The target is a NodB homology domain-containing protein from Eubacteriales, possibly a single domain of a longer chain. The site considered here spans helix residues, strands and the loops between them, with a mix of hydrophobic, polar and charged side chains.

Target sequence: MLSILKKKKVHVTFFMTGGWIEQYPDDVKAIAAAGHELGNHSENHKQMSTLSSEECKKELMTPHKKVKKLTGIDMKVFRPPYGDYNDTLITTVRECGYSPIQWDVDTHDVDSNTLLRAI

The binder is a nanobody, which at the outset has no reliably modelled position on the target.

Starting sequence: QVQLVETGGGLVQPGGSLRLSCTASGFFFIIEELTWYRQAPGKQRELVAVIAIHTGGTNYTDSVRGRFTISRDNTKNMVYLQMNSLKPEDTAVYYCNVLGLRSWGQGTQVTVSS

Predicted starting complex, target first:
Amino acid sequence: MLSILKKKKVHVTFFMTGGWIEQYPDDVKAIAAAGHELGNHSENHKQMSTLSSEECKKELMTPHKKVKKLTGIDMKVFRPPYGDYNDTLITTVRECGYSPIQWDVDTHDVDSNTLLRAI
Amino acid sequence: QVQLVETGGGLVQPGGSLRLSCTASGFFFIIEELTWYRQAPGKQRELVAVIAIHTGGTNYTDSVRGRFTISRDNTKNMVYLQMNSLKPEDTAVYYCNVLGLRSWGQGTQVTVSS
């Protein structure tokens, strides 16, 4: 996958769970080294609208620290598992310096100038 | 690169059923979520159903909960949307997409009309 993206000069965002980061640390480093954006998809892929603000912060910041340790990168974009969110989650992730992202875009544009929809 | 193809749309009467298919090619094992969306004329695209590829966990928008079922066949790299008790308001183009993909397929038209 990375070689095809490099050949086409395309940069994308990879949203990763904490489990994925632990299982594939070399792939996390390779994705970053190829110039792609690293995105946060929570630690445990839970329905985060059922969680307290403190629990949401733990789910967000645990994978953040894992990626920071591996790459030195502070992730900035978060995709809620299942597309599931409420005001508590959105407020919490913004307080942590994240932009919560919906992947739905309004066009069928395959080029890189179509942005992920911020919530 | 992952490529997604939607099939299975058609014309049905209210109360009818359809099964949509999303065929994924490429690196299916790195896909964490697959989502069905729909877009009716003049409306924004909306989330319909989500499946976590590795665990099988699911979620649905409220308007389809209890009527639609998302499922997967990991041996065929396919995800399905079983749509039962269809209503005219389910009329839309249906799309599948994966976490991080910034492009859309052609979709498959679902029309529910008497």

Every structure and binding outcome here is computed rather than measured. Residues are numbered sequentially along each chain, without an antibody numbering scheme. Each step makes swaps in the binder and compares the result with the reference, the best design so far.

Following E32→S and E33→Q in CDR1 and R102→L in CDR3, how does the binder compare with the starting design? It is predicted to bind worse. Three charges disappear, but neither version settles into a dependable pose, so contacts cannot explain the decline. The start remains the reference.

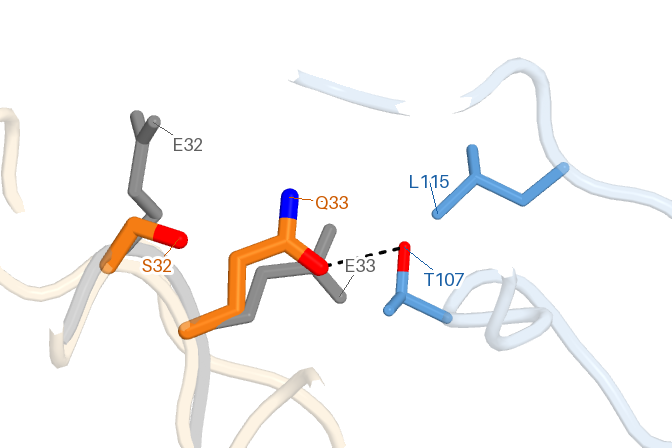
E32→S and E33→Q near target T107 and L115, with the old binder laid onto the new pose; old side chains are gray, new ones orange and target residues blue. The close-ups each come from a single predicted structure, whose polar contacts are dashed; the text follows the consensus of the predictions, so the two can differ.

Is binding enhanced by E32→T with G100→E in CDR3? No, the prediction is essentially unaltered. An acid leaves one loop and appears in another, and the binder's placement stays uncertain. Neither swap is kept.

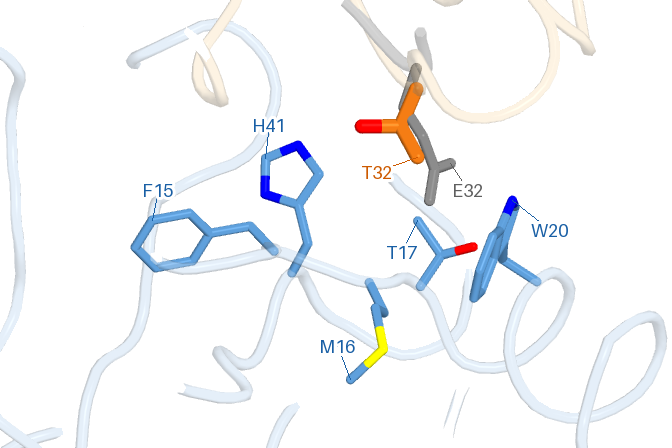
E32→T with target F15, M16, T17, W20 and H41.

Are E32→Q and L101→Y in CDR3 predicted to strengthen or weaken binding? To strengthen it. A credible pose now emerges, with Q32 against target M16, W20 and H41, and Y101 just brushing target V12. Glutamine keeps glutamate's length without its charge, which may suit these partly hydrophobic surroundings, though either swap could be responsible. This pair becomes the reference.

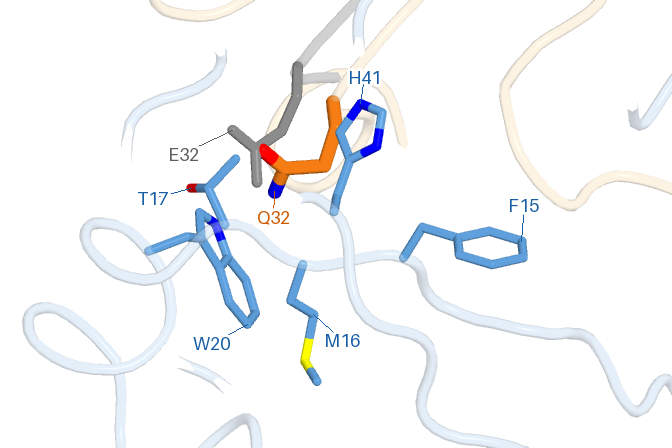
E32→Q with target F15, M16, T17, W20 and H41.

Should we expect F29→R in CDR1 and R102→H to leave binding intact, or change it? The modelled binding changes for the better. F29 only grazed target W20, whereas R29 makes a backbone hydrogen bond with it, lies against target Y24 and forms a salt bridge with target D27. Position 102 trades glancing contact with target H11 and D106 for packing on target W103 and T114.

The pose also shifts, and binder Q32 leaves target H41 and gains hydrogen bonds to target T17. The new charge pair is a plausible contributor, but the swaps are not separated here. Both are carried forward.

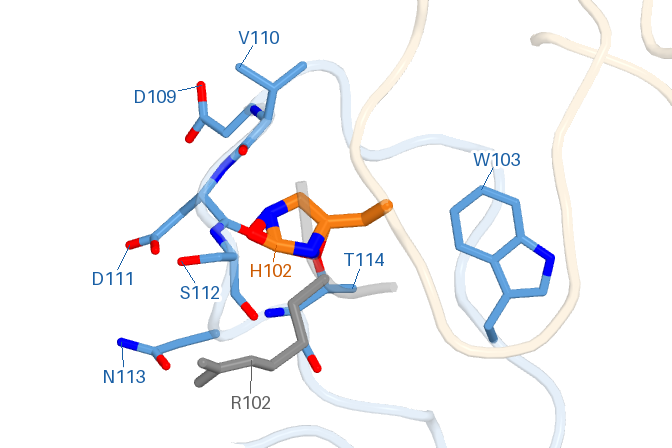
R102→H with target W103 and the stretch from D109 to T114.

Can I30→L in CDR1 with T55→H in CDR2 out-bind the reference? No, the prediction is a tie. L30 keeps isoleucine's contacts with target M1 and W20 but loses target F14. Where T55 hardly reached target N44, the larger H55 rests against target T17, N44 and H45. A loss and a gain may be cancelling, and the reference stays.

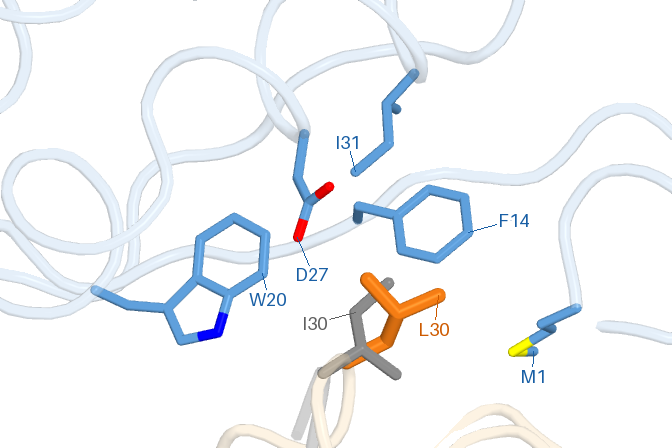
I30→L with target M1, F14, W20, D27 and I31.

Is I30→L with T58→S in CDR2 better, worse or a tie? Worse, by prediction. L30 again loses target F14, while position 58 goes from a faint touch on target Y82 to a backbone hydrogen bond with it. Binder V2 also loses target M1. Isoleucine's branching may fit this hydrophobic patch better, although leucine is not tested alone. The pair is dropped.

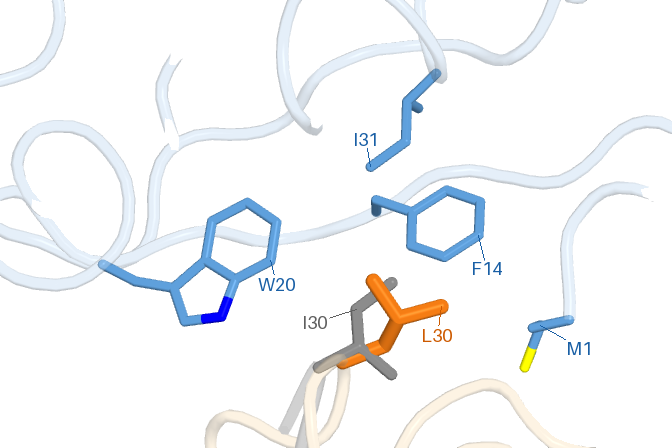
I30→L with target M1, F14, W20 and I31.

Following T55→H, T58→S and G100→T, how does the binder compare with the reference? It is predicted to bind better. H55 again reaches target T17, N44 and H45, and S58, like the threonine before it, only skims target Y82. G100 scarcely met target T13, but T100 has a side chain to set against target F14. The added packing probably helps, though no single swap can claim the gain. All three enter the reference.

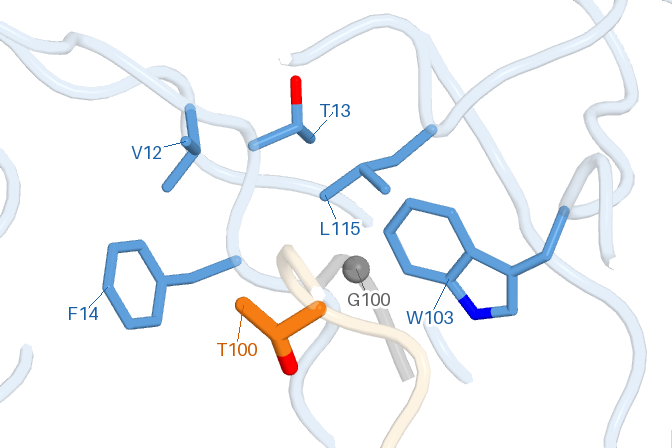
G100→T with target V12, T13, F14, W103 and L115.

Is binding enhanced by R29→Y with E33→L? No, it is greatly diminished in the prediction, and no trustworthy pose remains. R29 loses its pairing with target D27. E33 had formed a salt bridge with target R79 and hydrogen bonds to target H41, H45 and the backbone of Y82, which leucine's side chain cannot supply. Both swaps are discarded.

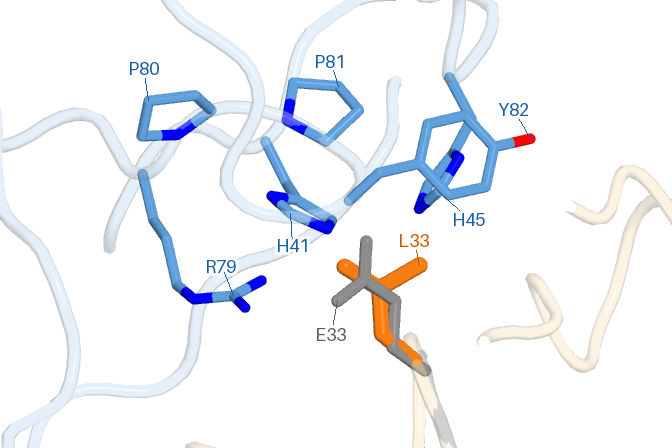
E33→L, laid onto the earlier pose, with target H41, H45, R79 and Y82.

Are G57→Y in CDR2 and Y101→E predicted to strengthen or weaken binding? To weaken it sharply. Glycine lay lightly on target Y82, and Y57 adds only marginal contact with target N44 and H45. Y101 had packed against target L5 and V12, while E101 finds no lasting partner. An acid seems a poor match for that greasy surface, though bulk at 57 may also cost something. The reference holds.

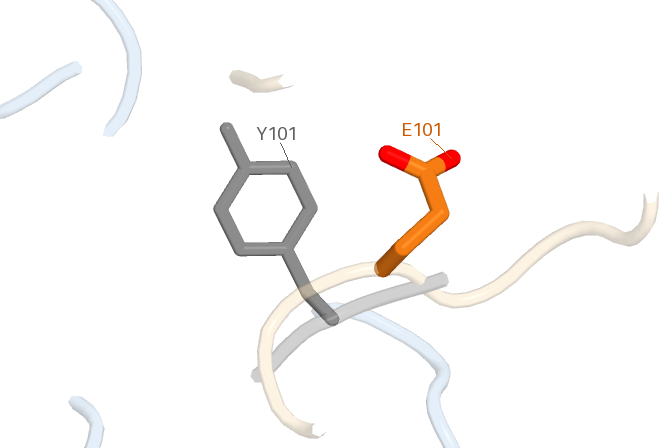
Y101→E, with the old binder laid onto the new pose and no target residue close enough to draw.

Should we expect F27→Y in CDR1 and H55→R to leave binding intact? No, predicted binding becomes much worse. Either ring at 27 sits on target M1. R55 exchanges histidine's packing on target T17, N44 and H45 for a hydrogen bond to the N44 backbone. The pose moves, and binder Q32 loses target M16 and the T17 backbone. The long arginine may be disturbing the fit. Neither swap is kept.

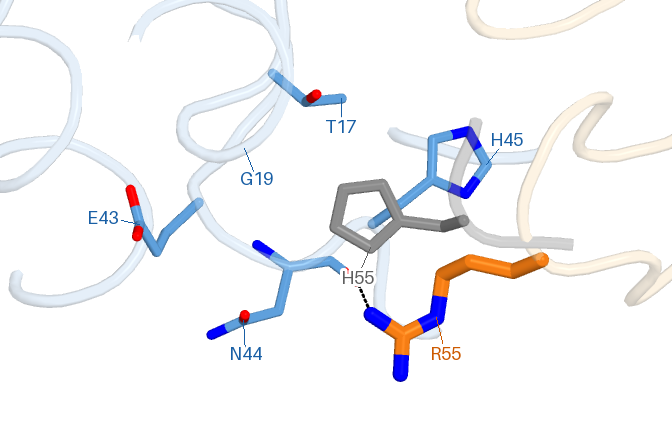
H55→R with target T17, G19, E43, N44 and H45.

Can the variant with F27→M, E33→K and Y101→W out-bind the reference? No, it is predicted to fall far short, with no dependable pose. The old contacts of F27 with target M1 and of Y101 with target L5 and V12 can no longer be traced. In the earlier pose, K33 would put a positive charge beside target R79, a likely source of trouble, although the other swaps may contribute. All are dropped.

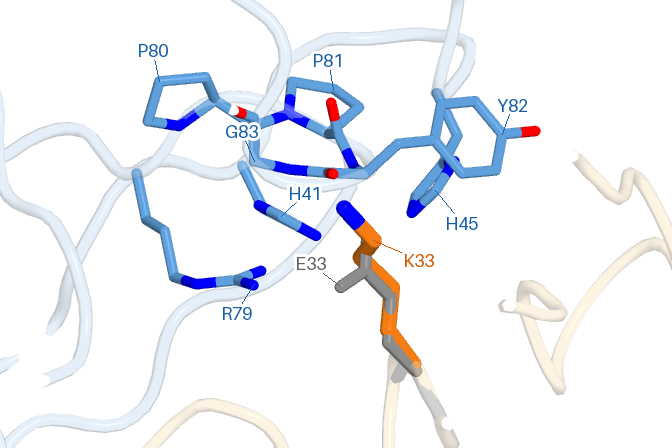
E33→K, laid onto the earlier pose, with target H41, H45, R79 and Y82.

Is R29→Y alone better, worse or a tie? Its predicted binding is worse. Tyrosine keeps the backbone hydrogen bond with target W20, packs on target W20, Y24 and D27, and hydrogen bonds to D27. That apparently cannot replace the salt bridge, so R29 stays. The pose survives here, which suggests that E33→L drove its loss when the two were combined.

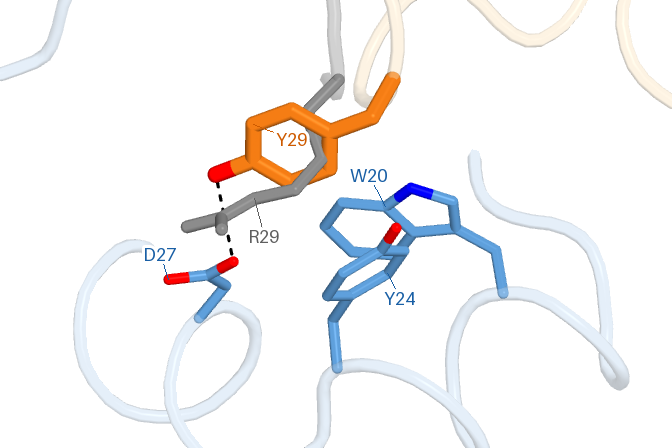
R29→Y with target W20, Y24 and D27.

Following R29→M, how does the binder compare with the reference? It is predicted to bind far worse. Methionine is long and flexible but uncharged, and only the backbone hydrogen bond with target W20 persists. Target Y24 and D27 lose their partner, and the salt bridge from binder E33 to target R79 also goes. Length alone seems insufficient, and the swap is rejected.

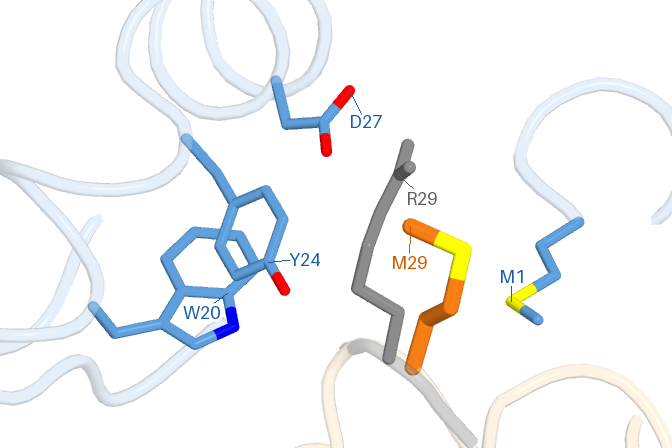
R29→M with target M1, W20, Y24 and D27.

Is binding enhanced by R29→V with S58→T? No, the computed binding drops steeply. The short valine only brushes target W20 and Y24, with neither arginine's hydrogen bond nor its salt bridge. Position 58 skims target Y82 as before, so valine is the likelier cause. The reference is unchanged.

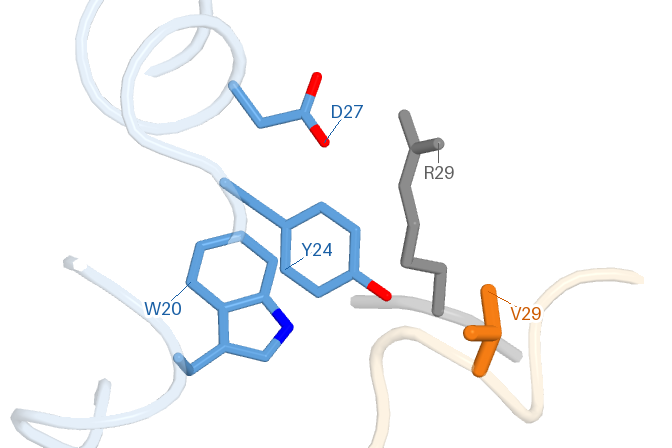
R29→V with target W20, Y24 and D27.

Is G57→W predicted to strengthen or weaken binding? To weaken it greatly. Glycine hardly met target Y82, whereas tryptophan lies against target N44, H45 and K46, and binder W104 loses target V105. The contacts do not readily explain so large a fall. Since the tyrosine variant also fared badly, the loop may need glycine's small size or backbone freedom. G57 stays.

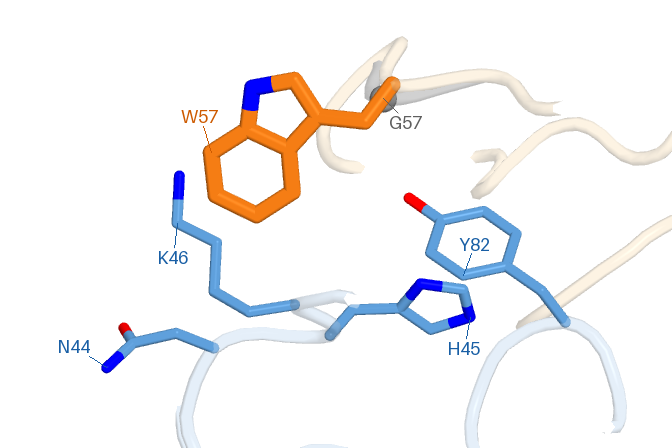
G57→W with target N44, H45, K46 and Y82.

Should we expect V98→D in CDR3 to leave binding intact, or change it? The prediction changes for the better. Neither valine nor aspartate holds a steady contact with the target, and the new contact lies elsewhere, between binder F27 and target D27. Any benefit is presumably indirect, perhaps through loop shape, and the contacts leave it unexplained. The swap is kept.

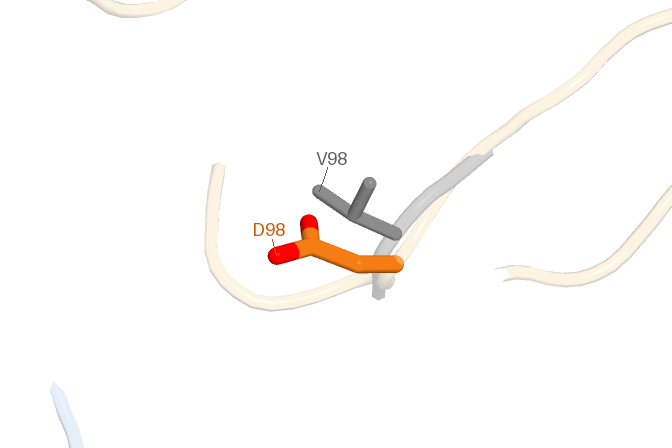
V98→D, with no target residue close enough to draw.

This design is the overall best, with a confidently modelled interface and far better predicted binding than the start. It carries F29→R, E32→Q, T55→H, T58→S, V98→D, G100→T, L101→Y and R102→H.

Final sequence: QVQLVETGGGLVQPGGSLRLSCTASGFFRIIQELTWYRQAPGKQRELVAVIAIHHGGSNYTDSVRGRFTISRDNTKNMVYLQMNSLKPEDTAVYYCNDLTYHSWGQGTQVTVSS

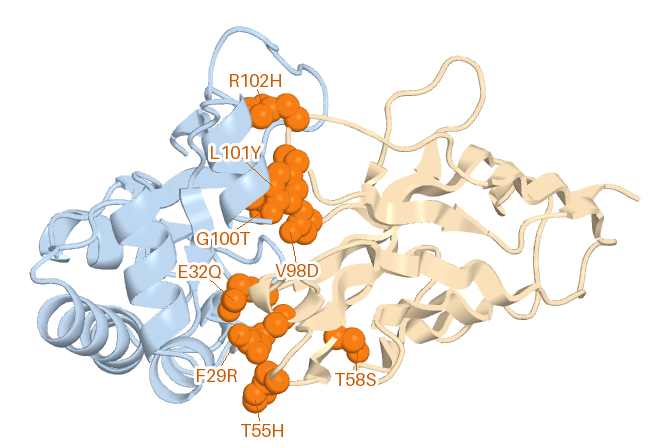
The final complex, with the target pale blue, the binder pale orange and side chains that differ from the start as orange spheres.

The predictions favor a binder whose CDR1 brings two complementary charges: arginine at 29 for target D27, and glutamate at 33 for target R79 and the nearby H41 and H45. Between them, I30 supplies hydrophobic packing on target M1, F14, W20 and I31, while neutral Q32 meets target M16 and W20 and hydrogen bonds to the T17 backbone.

In CDR2, the favored design sets histidines at 54 and 55 against target W20 and H45 respectively, and keeps glycine at 57. In CDR3, it places a small threonine at 100 on target V12 and F14, an aromatic ring at 101 on target M1 and L5, and histidine at 102 on target L115, with aspartate at 98 making no steady target contact.

The clearest things to avoid, by prediction, are uncharged replacements for R29 and a bulky ring at 57. Leucine or lysine at 33, leucine at 30, arginine at 55 and an acid at 101 also look unfavorable, though each is seen only alongside other swaps.